Side-chain replacements in a minibinder against an Alteromonadales outer membrane protein

The target was an outer membrane protein beta-barrel domain-containing protein from Alteromonadales.

Target sequence: MKIAVFGAGALCLVAFSSNANPELGVMVGSDNGISAQFNDIRVNLGLNDFSLSGDKIIGFPEQQYFYYGFGGKWSDHHHHKLGARAVFGAHTVVDKFRFFAELQPIVYVIDDLEVKLEASAGVRYMF

Starting binder sequence: QKLSFSRKEMLRGVFTGIAEIFKQIPEEEEAKEIYKFMADVVLGDDGEELKKEFLKIFEEKWKEK

Here is the predicted structure of the unmutated complex.
Amino acid sequence: MKIAVFGAGALCLVAFSSNANPELGVMVGSDNGISAQFNDIRVNLGLNDFSLSGDKIIGFPEQQYFYYGFGGKWSDHHHHKLGARAVFGAHTVVDKFRFFAELQPIVYVIDDLEVKLEASAGVRYMF
Amino acid sequence: QKLSFSRKEMLRGVFTGIAEIFKQIPEEEEAKEIYKFMADVVLGDDGEELKKEFLKIFEEKWKEK
Repeated sequence: MKIAVFGAGALCLVAFSSNANPELGVMVGSDNGISAQFNDIRVNLGLNDFSLSGDKIIGFPEQQYFYYGFGGKWSDHHHHKLGARAVFGAHTVVDKFRFFAELQPIVYVIDDLEVKLEASAGVRYMF
Repeated sequence: QKLSFSRKEMLRGVFTGIAEIFKQIPEEEEAKEIYKFMADVVLGDDGEELKKEFLKIFEEKWKEK
């Protein structure tokens, strides 16, 4: 019941304290919800099974379309509570909007080791 | 049923936070349209009453600006 208030507060604090190029938007795919990025740190909040992920996003100096990254995901799923993942994606900017699509191979490590391939696509507004 | 109620409360908090962050956007109409789009994507077809509530939250937060 109070989780939503903490979620809202956490988003405001991160956006305010970053003072860098924040982006905020939505994603759909393996998790549907909110996607935020602050420079090279990406935070996603999944709202269909409540999940929280964070990734370091790394671009390539030769082009601006593809990126990769690595990070972790916690979720309120019985068997998939904590995982480590890689991120491989593509993005493009139109006006103030970043469109993205990515694949996230993930290894869940709590209870059993399980390897899955997850995916997300979405759009963020660039402040 | 329980998850549905908890999801609505979670979404209300999230969109309250988004409305607060969106005060940083200079133009109200641009911010409002992006906010509505995000609510449409997250809530889909079955959230029209909740979308109206979120828009009210946005307008209240904008007036605090």

All structures and changes in binding described here were predicted by computer, and none was measured in the laboratory.

In silico, the first replacement, Met38Thr, sharply lowered affinity relative to the starting design, which served as the reference. Met38, in the binder's second helix, had rested against Gly25 and Val26 of a target strand, whereas the variant could not be placed reliably. Threonine is shorter and more polar, and may have failed to cover this surface.

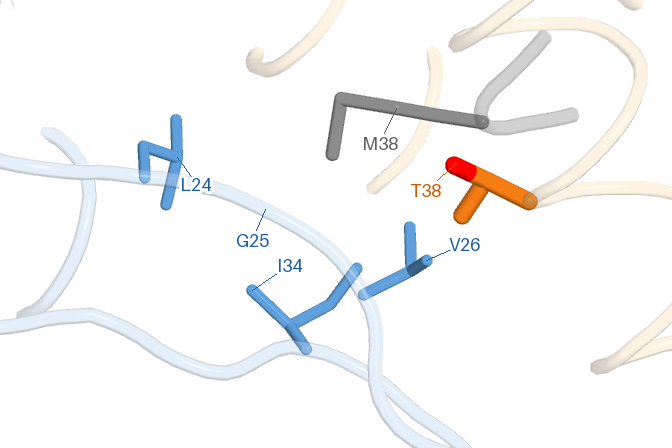
Met38Thr with target Leu24, Gly25, Val26 and Ile34; in the close-ups, the old side chain is gray, the new one orange and the target's residues blue. Each close-up shows one of several predicted models, with close polar atoms joined by dashes; the text follows the consensus of the predictions, so the two can differ.

In step 2, Ile18Asp was predicted to render the binder far less potent at binding the target. Ile18, in the first helix, had packed against target Leu24, and no dependable binding mode emerged with aspartate. Burying a negative charge against a leucine was probably costly.

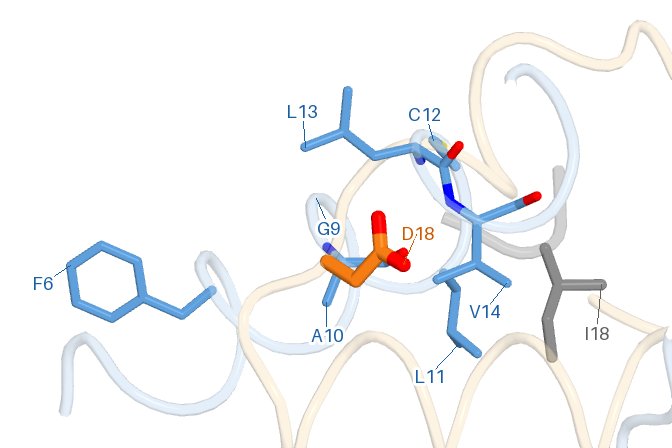
The Ile18Asp variant laid onto the earlier design's pose, with target Phe6 and Gly9 through Val14.

Step 3 combined Gly13Tyr and Ile18Phe, which probably impaired binding severely, judging by the prediction. In the binder's first helix, Gly13 had only grazed target Ala4 and Ala8, while Ile18 had met target Leu24. The variant's position was uncertain. Two added rings may have crowded the helix away from the target, but their effects could not be separated.

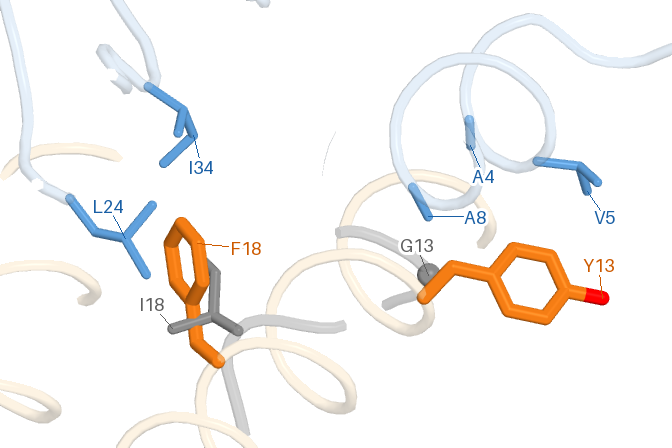
Gly13Tyr and Ile18Phe with target Ala4, Val5, Ala8, Leu24 and Ile34.

Next to the reference, the Gln24Phe and Ile25Met variant of step 4 was predicted to bind worse. Gln24, at the end of the first helix, had contacted target Phe127, and Ile25, in the following loop, had contacted target Tyr125 and Phe127. Although both new side chains can pack against aromatic rings, no reliable complex resulted, suggesting that shape mattered here as well as hydrophobicity.

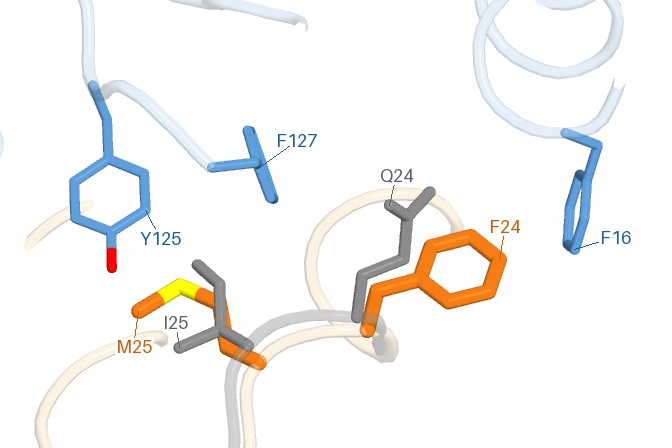
Gln24Phe and Ile25Met with target Phe16, Tyr125 and Phe127.

In step 5, Met38Ile greatly lowered the computed affinity and left the binder without a well-defined position. Isoleucine is hydrophobic, so polarity alone could not explain the losses at this site. Like threonine, it branches close to the backbone, and both may have lacked the reach and flexibility that let methionine lie across target Gly25 and Val26.

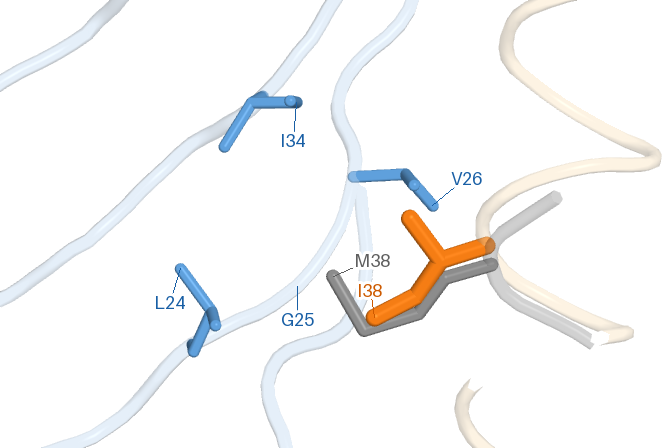
Met38Ile with target Leu24, Gly25, Val26 and Ile34.

Glu30Asp, in step 6, rendered the modelled binder less potent at binding. Glu30, in the second helix, had made only glancing contact with target Lys96 and Tyr125, and the variant's placement was doubtful. Aspartate keeps the charge but is one carbon shorter, so reach may have mattered, although such faint contacts did not clearly explain the loss.

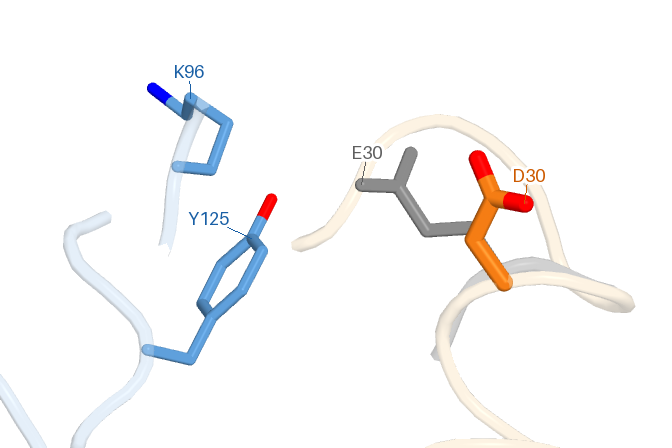
Glu30Asp with target Lys96 and Tyr125.

Step 7 paired Ile21Phe with Glu30Asn and was predicted to impair binding greatly. Ile21, in the first helix, had nestled among target Leu11, Cys12, Ala15, Leu24 and Phe127. No trustworthy arrangement was found for the variant. A phenyl ring may have been too large for that hydrophobic cluster, though shortening and neutralizing binder Glu30 could also have contributed.

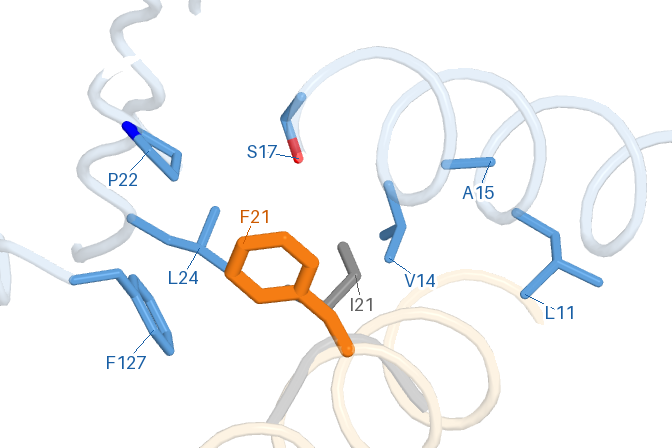
Ile21Phe with target residues including Leu11, Ala15, Leu24 and Phe127.

Compared with the reference, the Ile21Val and Phe37Leu variant of step 8 was expected to bind far worse. Valine removed a carbon from the same hydrophobic cluster, and leucine replaced the second-helix ring that had leaned on target Val123. The complex became poorly defined. Both smaller side chains may have left gaps, but neither was tested alone.

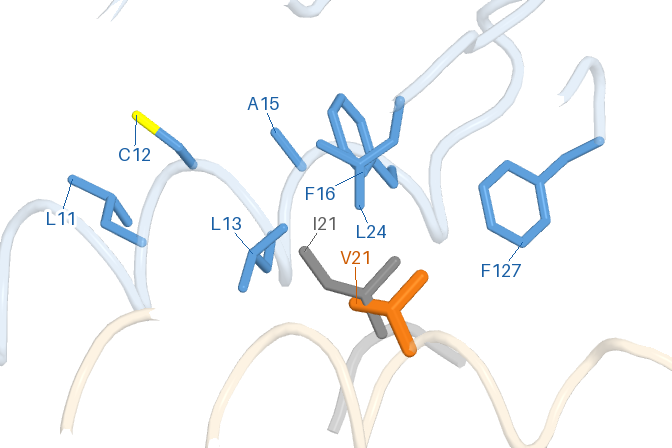
Ile21Val with target Leu11, Cys12, Leu13, Ala15, Phe16, Leu24 and Phe127.

In silico, Ile18Lys in step 9 lowered affinity by a wide margin. With lysine in place of the isoleucine beside target Leu24, the binder had no clear docking position. Charges of both signs had now fared badly here, which pointed to a need for a nonpolar side chain.

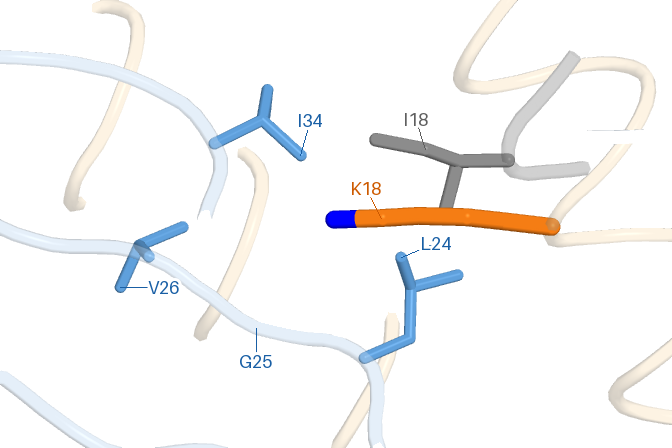
Ile18Lys with target Leu24, Gly25, Val26 and Ile34.

In step 10, Val41Gln was predicted to make the binder much less potent at binding. Val41, in the second helix, had shared target Val26 with binder Met38, and the variant's contacts could not be established. The longer glutamine probably brought an amide to a surface with few hydrogen-bond partners to offer.

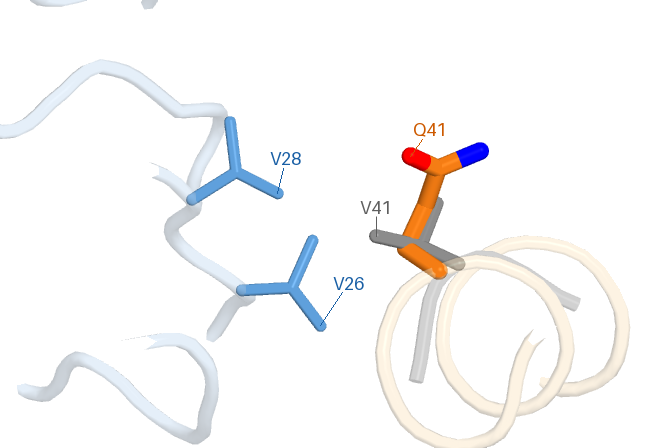
Val41Gln with target Val26 and Val28.

Step 11 introduced Val14Tyr and Phe22Trp, which severely impaired modelled binding. In the first helix, Val14 had touched target Ile34 and Phe22 had touched target Phe127. The variant yielded no convincing complex. Either enlargement could have held the helix off the target's surface.

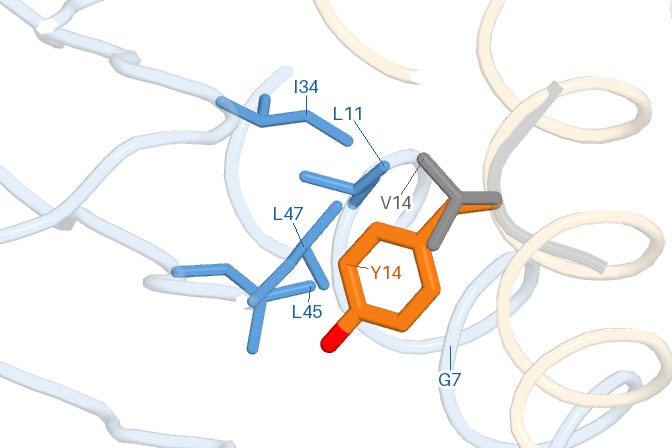
Val14Tyr with target Gly7, Leu11, Ile34, Leu45 and Leu47.

Next to the reference, the Gly17Tyr variant of step 12 was predicted to bind worse. Gly17, in the first helix, had just brushed target Ala8 and Cys12, and with tyrosine the binder's orientation became uncertain. There may have been too little room for a large ring beside this part of the target.

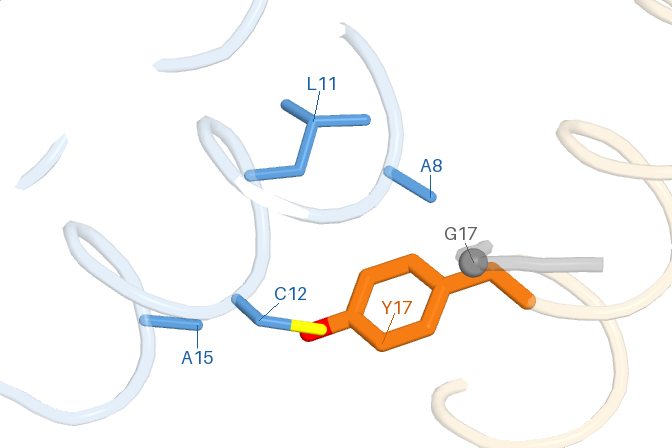
Gly17Tyr with target Ala8, Leu11, Cys12 and Ala15.

In step 13, Arg7Phe with Glu30Asp strongly lowered the computed affinity. Arg7, early in the first helix, had hydrogen-bonded to the backbone of target Leu47 and Asn48 and lain against Asn48. A phenylalanine side chain cannot form those bonds, and the variant was not placed with confidence. Because Glu30Asp alone had cost less, Arg7Phe probably added to the loss. The starting design remained the reference.

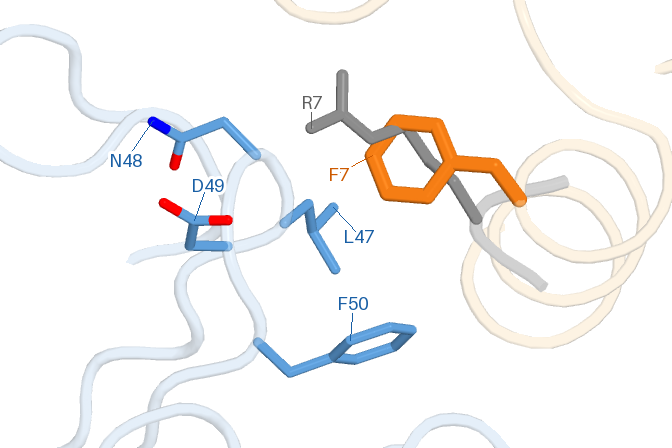
Arg7Phe with target Leu47, Asn48, Asp49 and Phe50.

In step 14, Gly17Asp and Phe22Leu were predicted to render the binder far more potent at binding the target. Whereas Gly17 had skimmed target Ala8 and Cys12, Asp17 lightly touched target Val5 and Gly9. Leu22 kept the contact with target Phe127. Elsewhere, binder Ile18 gained packing against target Ile34, and binder Met38 against target Leu24. The pair may have allowed both helices to settle more closely onto the target's strands, but neither replacement could be credited alone. Both were carried forward in the new reference.

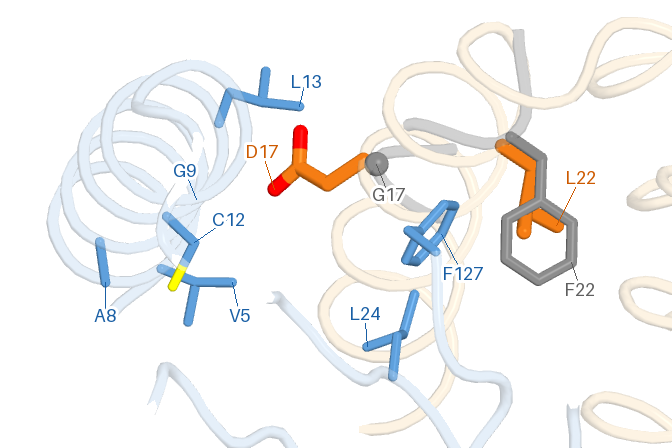
Gly17Asp and Phe22Leu with target Val5, Ala8, Gly9, Cys12, Leu13, Leu24 and Phe127.

Arg7Gln, in step 15, was predicted to impair binding and was not kept. Arg7 had hydrogen-bonded to the backbone of target Leu47 and Asn48, whereas Gln7 scarcely reached Leu47. Binder Ile18 also lost its contact with target Ile34. Together with the phenylalanine result, this suggested that anchoring to the target loop required both length and hydrogen-bond donors.

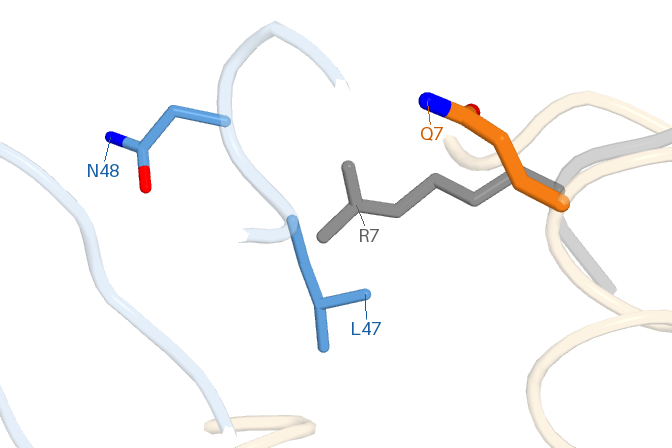
Arg7Gln with target Leu47 and Asn48.

Next to the reference, the Leu3Phe variant of step 16 was predicted to bind better, and it became the new reference. Neither side chain at this position, in the binder's opening loop, made a lasting contact with the target. Binder Val14 did gain packing against target Leu47, so the benefit may have been indirect, but the contacts did not show how it arose.

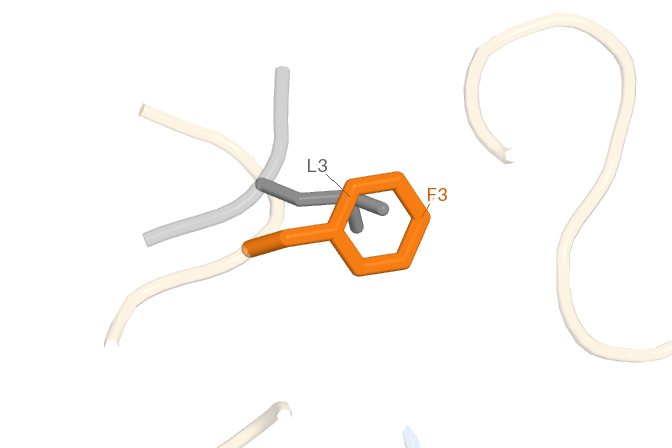
Leu3Phe, with no target residue close enough to be drawn.

In silico, Glu9Arg in step 17 left affinity about the same, and it was not retained. Neither glutamate nor arginine at this first-helix position engaged the target consistently, which probably explained why reversing the charge mattered so little.

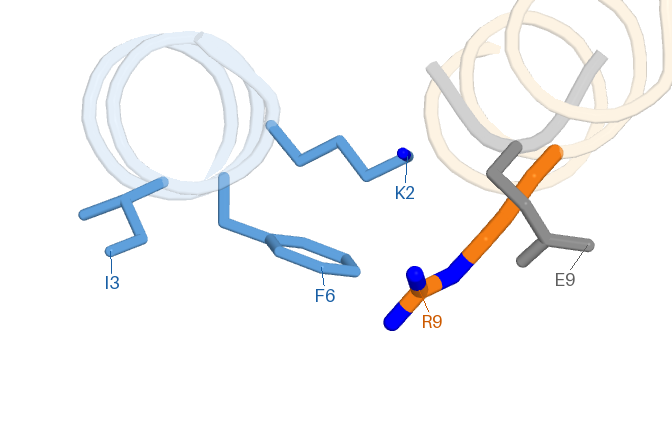
Glu9Arg with target Lys2, Ile3 and Phe6.

The best design overall carried Leu3Phe, Gly17Asp and Phe22Leu. It was predicted to bind far better than the starting design, and its interface was modelled with confidence.

Final binder sequence: QKFSFSRKEMLRGVFTDIAEILKQIPEEEEAKEIYKFMADVVLGDDGEELKKEFLKIFEEKWKEK

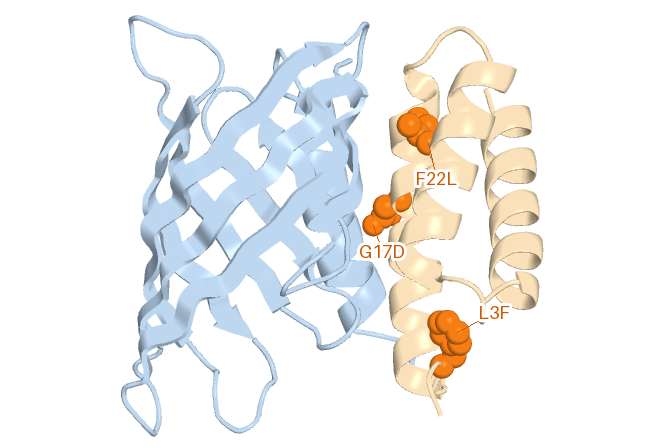
The whole final complex, with the target pale blue, the binder pale orange and the side chains that differ from the start shown as orange spheres.

Overall, the predictions favored a closely fitted hydrophobic face spanning two helices. On the binder's first helix, Met10, Leu11 and Val14 gathered around target Leu47, Ile18 covered target Leu24 and Ile34, and Ile21 sat among target Leu13, Phe16, Leu24 and Phe127. Binder Leu22, Gln24 and Ile25 also met target Phe127. On the second helix, Ile34 lay against target Phe97 and Tyr125, Phe37 against target Val123, Met38 across target Leu24 to Val26, and Val41 against target Val26.

Single replacements supported a nonpolar side chain at binder position 18, a long, flexible methionine at 38 and a compact hydrophobic residue at 41. The predictions also favored two long polar side chains: Arg7, hydrogen-bonded to target Asn48 and the Leu47 backbone, and Glu30, hydrogen-bonded to target Tyr125 in the final model. Asp17 and Leu22 were favored as a pair, and Phe3 despite having no steady target contact. The predictions disfavored charge at binder position 18, branching near the backbone at 38, glutamine at 41, tyrosine at 17 and shorter side chains at 7 or 30. On the weaker evidence of paired replacements, they also argued against adding aromatic bulk to the contact face or trimming Ile21 and Phe37 together.